The target was the FlgN protein of Geothermobacter hydrogeniphilus, a member of a family of flagellar export chaperones. The site considered here is built mainly from helices, and it poses a mixed chemical problem. Methionine, leucine and isoleucine side chains form greasy patches that reward close, nonpolar packing, but acidic and basic residues are threaded between them. A binder must therefore bury enough hydrophobic surface without stranding a charge or setting it beside its like. The effects of all mutations were inferred from a structure prediction model's own assessment of the interface; structures and outcomes alike were computed, not measured.

The target sequence was: MNTTDEIAALLATCNAQYLSMAGFMETLLEEITGNRPLVIREKLKELEALQAEAARLDTRMKQRVEESGISVLPQKLVEQRRELLNRIGECNRLLVDKLEGKMSVMADELERNRRGRSALGKYKSTGRKGTTFHYTT

The starting minibinder, of 74 residues, was: MSRRRRRRRRRRNAFEAILALIFLLLQAFVKMRERARTGGPDDDRDLVREARRIVALARRARDLFRAELDDEDD

In the starting model, two binder helices lay against the target. The first supplied most of the nonpolar contact, with Phe29 at its centre, packed among the target's Ile40, Leu99, Lys102, Met103 and Met106. The second was more polar, and its Arg59 formed salt bridges with the target's Asp97 and Glu100. This design served as the first template.

The first mutant combined Arg8Lys with Asp70Glu. Binder Arg8, near the start of helix 1, formed a salt bridge with the target's Glu66, whereas Asp70, late in helix 2, had no steady partner. Summed up in a word, the pair was predicted to be worse, and the template was kept. Neither new side chain was placed with confidence. Both mutations preserved charge, so the contacts did not explain the loss.

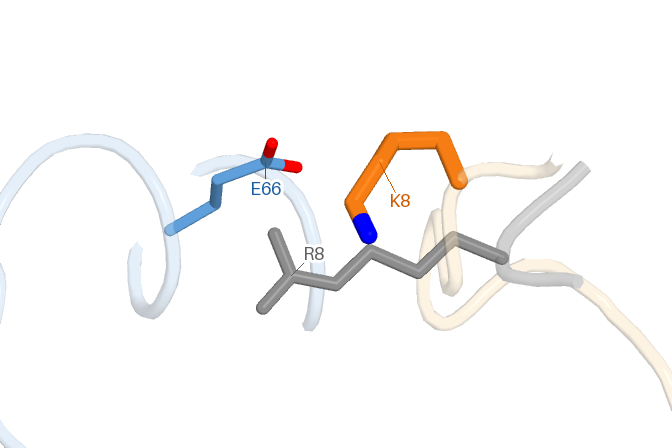
Binder mutation Arg8Lys, with the old side chain in gray, the new one in orange and the target's Glu66 in blue, laid onto the earlier design's pose. Here and below, any dashes link polar atoms that lie close in one sampled model; the discussion ignores those that don't recur across predictions.

The next mutant carried Ala28Glu and Arg59Glu. Ala28 in helix 1 made only slight contact with the target's Met103, while Arg59 in helix 2 held the salt bridges to Asp97 and Glu100. The affinity conferred by this pair was predicted to trail that of the template, which was retained. The model gave no reliable position for either glutamate. A likely reason is that Glu59 would have brought negative charge towards two acidic target residues, although the share of Ala28Glu could not be separated.

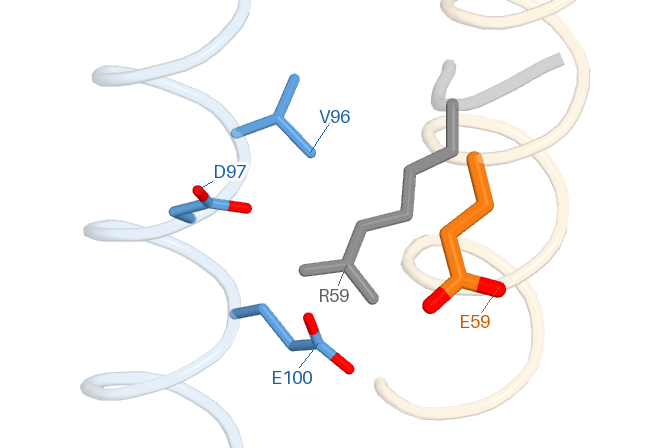
Binder mutation Arg59Glu near the target's Val96, Asp97 and Glu100, laid onto the earlier design's pose.

Phe29Met and Arg35Phe were then introduced together in helix 1. Phe29 occupied the nonpolar cluster described above, and Arg35 only grazed the target's Leu110. As a result of the two mutations, predicted affinity decreased sharply, and the template stood. The new side chains could not be located with confidence. Loss of the aromatic ring at position 29 may have contributed, but the pairing left this unproven.

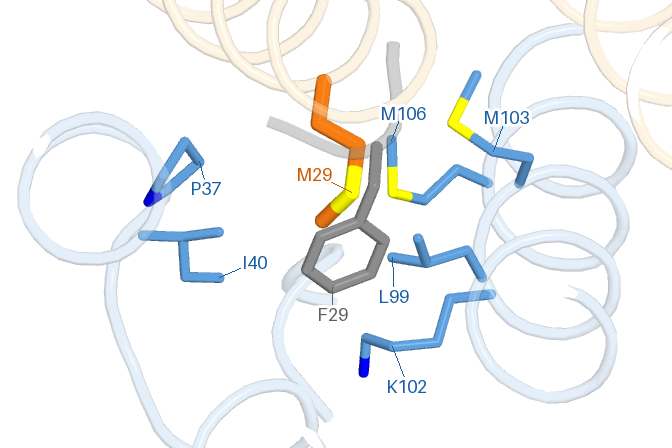
Binder mutation Phe29Met, with the target's Pro37, Ile40, Leu99, Lys102, Met103 and Met106.

The following mutant joined Leu19Met to Arg37Gln, also in helix 1. Leu19 packed against the target's Met21, Met25 and Gln51; Arg37 had no steady contact. In this mutant, the binder's modelled hold on the target was stronger, and both mutations passed into the template. Met19 kept the same three neighbours and Gln37 remained without a steady one. Elsewhere, binder Glu34 gained a salt bridge with the target's Arg41, while Phe65 lost its packing on Leu85. Flexible, nonpolar methionine plausibly suited a methionine-lined patch, but the gain could not be assigned to either mutation.

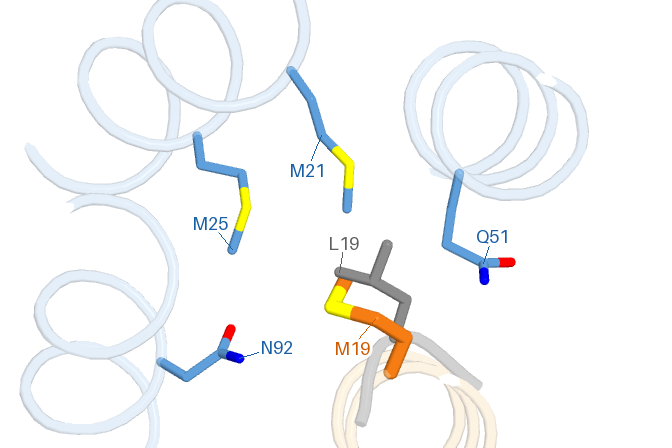
Binder mutation Leu19Met beside the target's Met21, Met25, Gln51 and Asn92.

Glu72Asp was tested alone in the loop at the binder's C-terminal end. In the template, Glu72 made only marginal contact with the target's Arg81. In a word, the mutation was predicted to be neutral, so the template did not change. Asp72 had no steady contact at all, and since so little had been there to lose, the small effect was unsurprising.

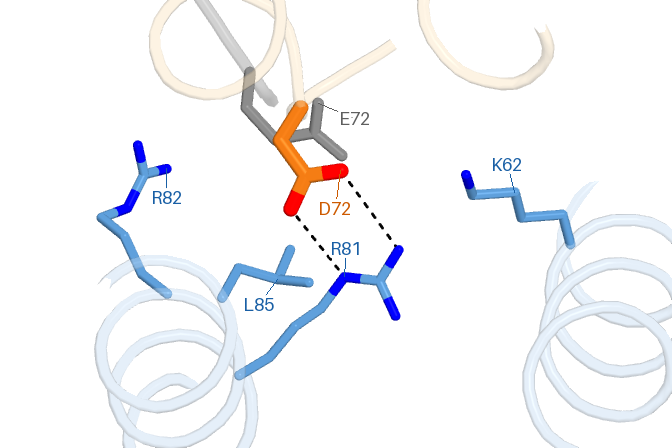
Binder mutation Glu72Asp, with the target's Lys62, Arg81, Arg82 and Leu85.

Two aromatic residues of helix 1 were changed next, by Phe23Tyr and Phe29Trp. Phe23 packed on the target's Leu47, Glu48 and Gln51, and Phe29 still filled its cluster around Leu99 and Met103. The affinity conferred by the pair was predicted to trail that of the template, which was kept. Tyr23 now packed on Leu44 alone among target residues. Trp29 reached Ile32 and Asn35 but gave up Met106. The larger indole may have fitted this pocket less well than phenylalanine, though Phe23Tyr could also have contributed.

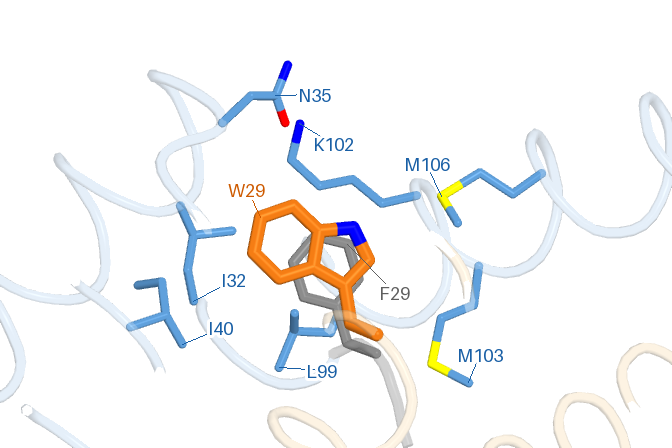
Binder mutation Phe29Trp among the target's Ile32, Asn35, Ile40, Leu99, Lys102, Met103 and Met106.

Arg12Glu and Met32Tyr formed the next mutant. Arg12 had no steady target contact, whereas Met32, further along helix 1, packed on the target's Met103, Met106 and Ala107. As a result of these mutations, predicted affinity decreased, and neither was retained. Glu12 gained a salt bridge with the target's Lys62 but lay close to the like-charged Asp58. Tyr32 formed a hydrogen bond to the backbone of Met106 and packed on Met106 and Leu110, losing Met103 and Ala107. The new polar contacts evidently did not compensate, perhaps because a hydroxyl group suited this greasy patch poorly.

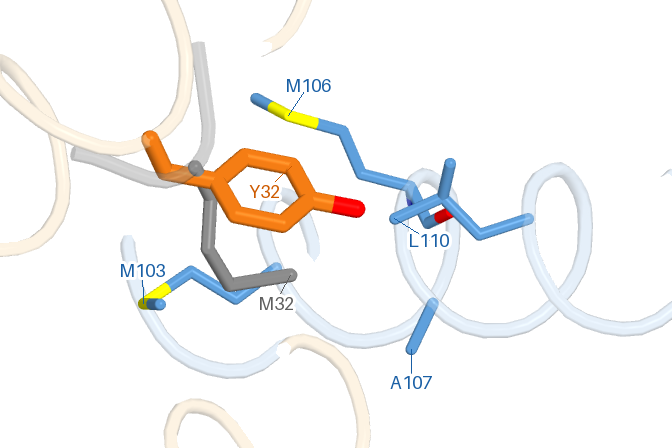
Binder mutation Met32Tyr, with the target's Met103, Met106, Ala107 and Leu110.

In the next mutant, Ile22Arg in helix 1 accompanied Asp44Pro near the start of helix 2. Ile22 packed on the target's Asn92 and Asp44 on its Leu110. In this mutant, the binder's hold on the target was predicted to be much weaker, and the template remained. Neither replacement received a confident position. Burying a charged arginine in place of isoleucine was a plausible cause, but proline can also disturb a helix, and the two effects were not separated.

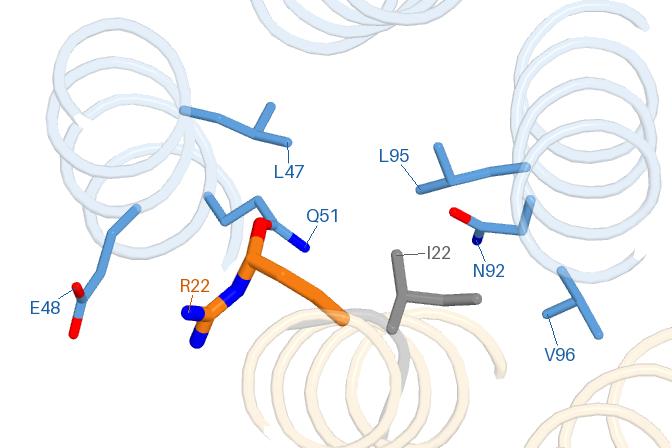
Binder mutation Ile22Arg, with the target's Leu47, Glu48, Gln51, Asn92, Leu95 and Val96.

Gln27Phe and Arg52Asn followed, one in each helix. Gln27 made slight contact with the target's Leu44, and Arg52 touched Ser104, Ala107 and Asp108 only lightly. If one word had to serve, it would be worse, and by a large predicted margin; the template was kept. The model did not settle on a position for either side chain. Such modest original contacts did not account for so large a loss.

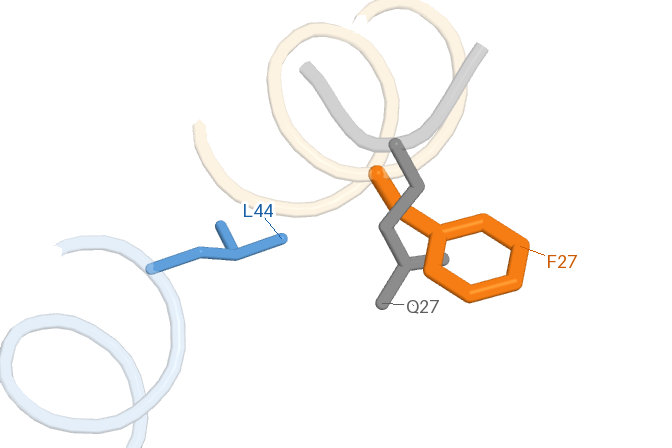
Binder mutation Gln27Phe beside the target's Leu44.

Arg33Leu was made alone, near the end of helix 1. In the template, Arg33 packed on the target's Met106. The affinity conferred by Arg33Leu was predicted to exceed that of the template, and the mutation was carried forward. Leu33 packed on Asn35, Pro37 and Met106, while binder Gln37 gained a hydrogen bond to the backbone of Asn35. The likely reason was that an uncharged, nonpolar side chain suited Pro37 and Met106 better than arginine did.

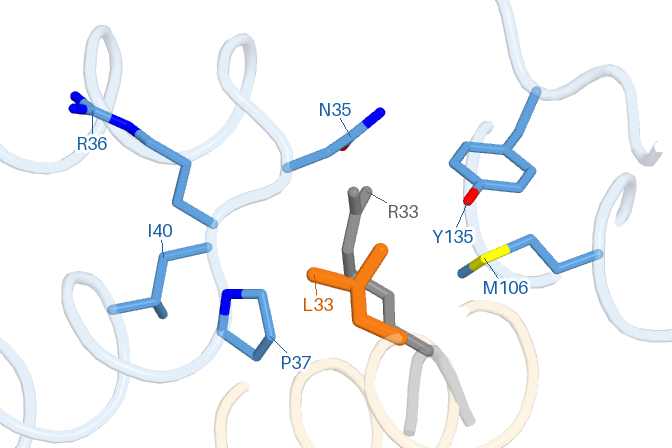
Binder mutation Arg33Leu, with the target's Asn35, Arg36, Pro37, Ile40, Met106 and Tyr135.

Gln37Arg was then paired with Arg62Lys in helix 2. Gln37 held its new hydrogen bond and packed on Pro37 of the target; Arg62 packed on Arg93 and Val96 and formed a salt bridge with Asp97. As a result of this pair, predicted affinity held, and the template was left as it was. Arg37 retained only a faint contact with Pro37, whereas Lys62 kept both Val96 and the salt bridge. Conservation of positive charge at position 62 probably helped to limit the change.

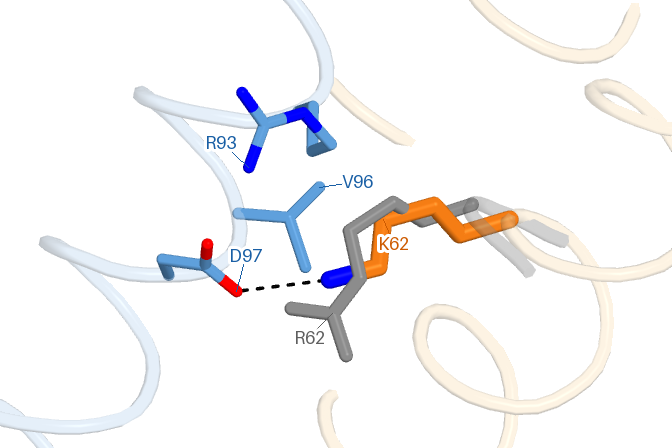
Binder mutation Arg62Lys, with the target's Arg93, Val96 and Asp97.

The next mutant contained Ala28Ser and Phe65Tyr. Ala28 still made minor contact with the target's Met103, and Phe65 in helix 2 packed on Gly89. In this mutant, the binder's modelled hold was essentially unchanged, and neither mutation was adopted. Ser28 behaved like the alanine, while Tyr65 kept Gly89 and added a hydrogen bond to the backbone of Leu85. Retention of the aromatic ring was consistent with the neutral result.

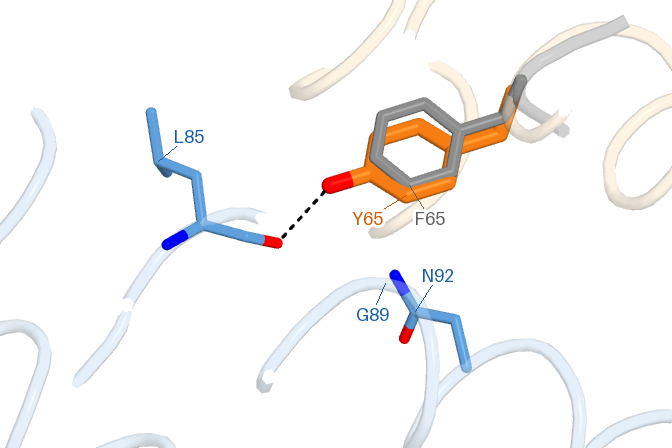
Binder mutation Phe65Tyr beside the target's Leu85, Gly89 and Asn92.

Leu33Val and Ala36Val were tested together in helix 1. Leu33 packed on the target's Asn35, Pro37 and Met106, and Ala36 on Phe133. In a word, this mutant was predicted to be neutral, and the template persisted. Val33 lost Met106, but Val36 packed on Met106 and Leu110. The nonpolar contact given up at one position may have been offset at the other.

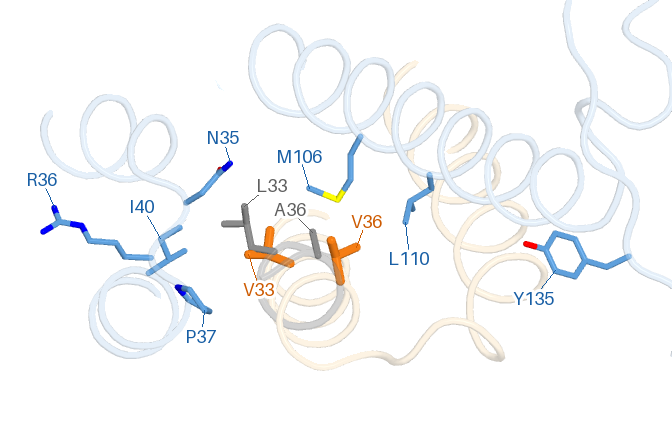
Binder mutations Leu33Val and Ala36Val, with the target's Asn35, Arg36, Pro37, Ile40, Met106, Leu110 and Tyr135.

Met32Phe and Arg59Val came next. Met32 packed on the target's Met103, Met106 and Ala107, and Arg59 formed a salt bridge with Glu100. The affinity conferred by the pair was predicted to exceed that of the template, and both mutations were incorporated. Phe32 packed on Met103, Met106 and Leu110; Val59 merely brushed Glu100. An aromatic, wholly nonpolar side chain probably suited the methionine patch, but the separate effect of losing the salt bridge remained unknown.

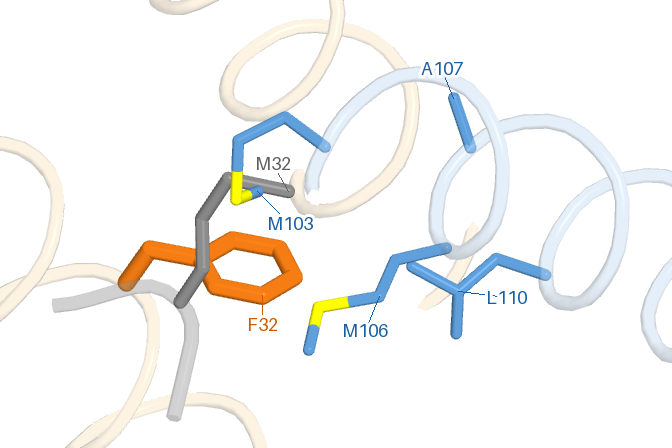
Binder mutation Met32Phe, with the target's Met103, Met106, Ala107 and Leu110.

Phe15Leu, early in helix 1, was combined with Arg45Phe in helix 2. Phe15 packed on the target's Ile88, and Arg45 sat near the like-charged Arg114. As a result of these mutations, predicted affinity held, and the template was not replaced. Leu15 made only light contact with Tyr18, Leu85 and Ile88, and Phe45 found no steady partner. Relief of the like charge might have offset the weaker packing, although this was not isolated.

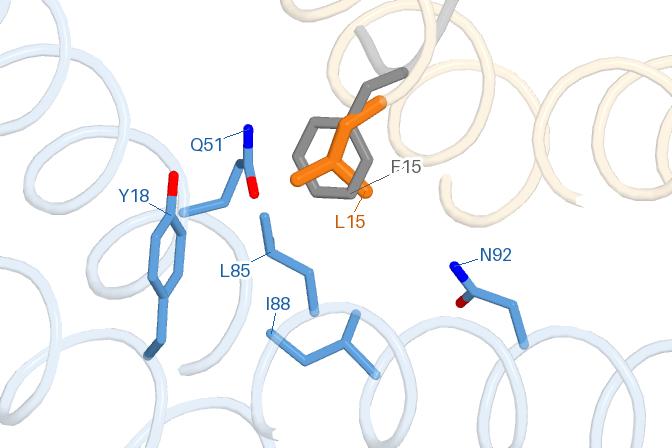
Binder mutation Phe15Leu, with the target's Tyr18, Gln51, Leu85, Ile88 and Asn92.

Ile54Ala and Val55Ile altered neighbouring residues of helix 2. Ile54 packed on the target's Met103, and Val55 on Met103 and Ser104. In this mutant, the binder's hold on the target was predicted to be weaker, and the template was kept. Ala54 still touched Met103 and Ile55 added Glu100, but binder Leu26 lost its packing on the target's Ile32 and Leu95. The smaller side chain at position 54 may have supported the interface less well.

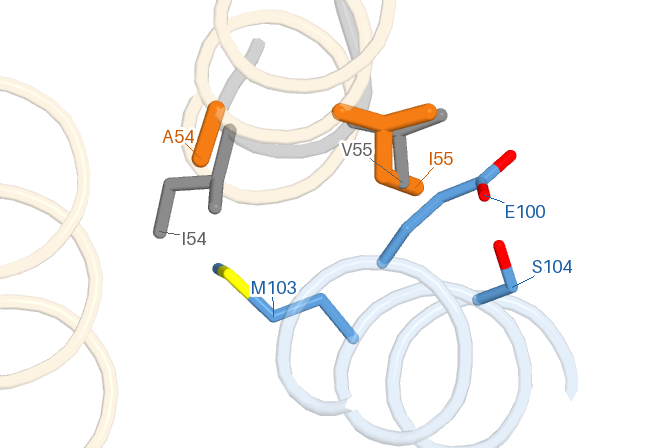
Binder mutations Ile54Ala and Val55Ile, with the target's Glu100, Met103 and Ser104.

Phe23Glu was examined alone. Phe23 packed on the target's Leu44, Leu47, Glu48 and Gln51. In a word, the mutation was predicted to be neutral, and the template was unaltered. Glu23 kept contact with Leu44 and Glu48, despite the like charge of the latter. Small gains elsewhere, by binder Arg12 on Lys62 and Phe15 on Tyr18, may have compensated for the lost packing.

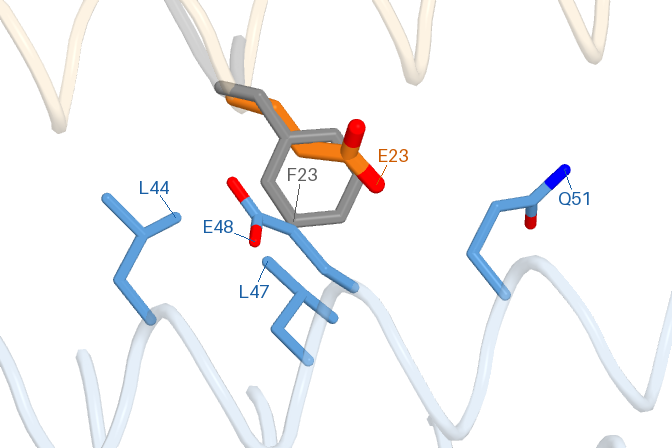
Binder mutation Phe23Glu, with the target's Leu44, Leu47, Glu48 and Gln51.

Glu16Gln and Ile54Ser made up the next mutant. Glu16 had no steady target contact, while Ile54 packed on Met103. The affinity conferred by the pair was predicted to trail that of the template, so neither was adopted. Gln16 also lacked a steady partner. Ser54 retained Met103, but Leu26 again lost Ile32 and Leu95. Replacing isoleucine with a small, polar residue was the likelier cause, given the silence of position 16.

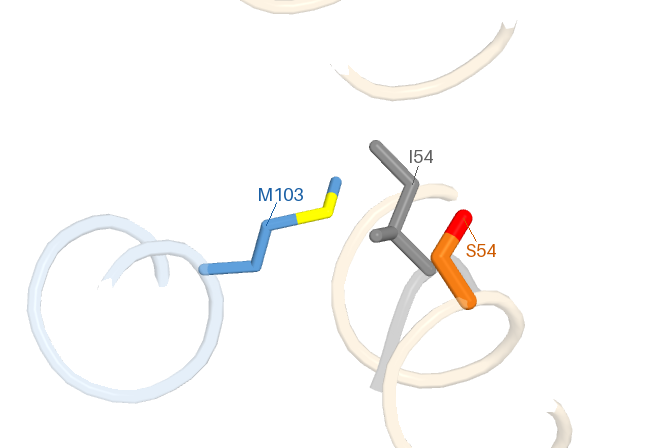
Binder mutation Ile54Ser beside the target's Met103.

The best design overall was therefore the template carrying Leu19Met, Met32Phe, Arg33Leu, Arg37Gln and Arg59Val. Its predicted interface was confident, and its predicted affinity was far better than that of the starting design.

The final sequence was: MSRRRRRRRRRRNAFEAIMALIFLLLQAFVKFLERAQTGGPDDDRDLVREARRIVALAVRARDLFRAELDDEDD

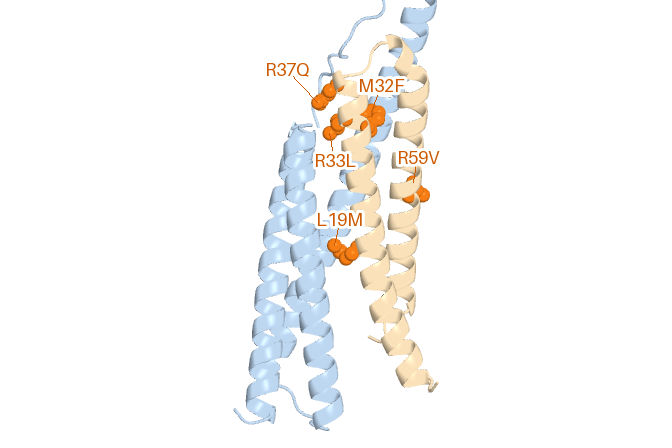
The whole final complex, with the target in pale blue, the binder in pale orange and the side chains that differ from the start shown as orange spheres.

Taken together, the predictions favored a binder whose first helix presented a continuous nonpolar face to this target. Position 29 appeared to need phenylalanine against Ile40, Leu99 and Met103, since mutants with methionine or tryptophan there fared worse, though always with a second mutation present. Position 32 favored phenylalanine over tyrosine against Met103 and Met106, with the same reservation. The clearest lesson was at position 33, where leucine alone improved on arginine beside Pro37 and Met106; valine also appeared tolerable when Ala36Val accompanied it. Methionine at position 19 suited Met21 and Met25, and isoleucine at position 22 was better not exchanged for arginine, but neither effect was isolated. Position 23 was more permissive than its many contacts suggested, as glutamate alone was neutral there.

In the second helix, the predictions favored a bulky nonpolar residue at position 54, because both alanine and serine accompanied losses. At position 62, a positive charge facing Asp97 was worth keeping, as either arginine or lysine. Near Asp97 and Glu100, position 59 accepted valine in an improved design, whereas glutamate appeared in a weaker one; a salt bridge there was thus not essential, but added negative charge was best avoided. More generally, the predictions advised against placing charged or polar groups in the methionine-rich patches and against assuming that a new hydrogen bond or salt bridge would repay lost nonpolar packing.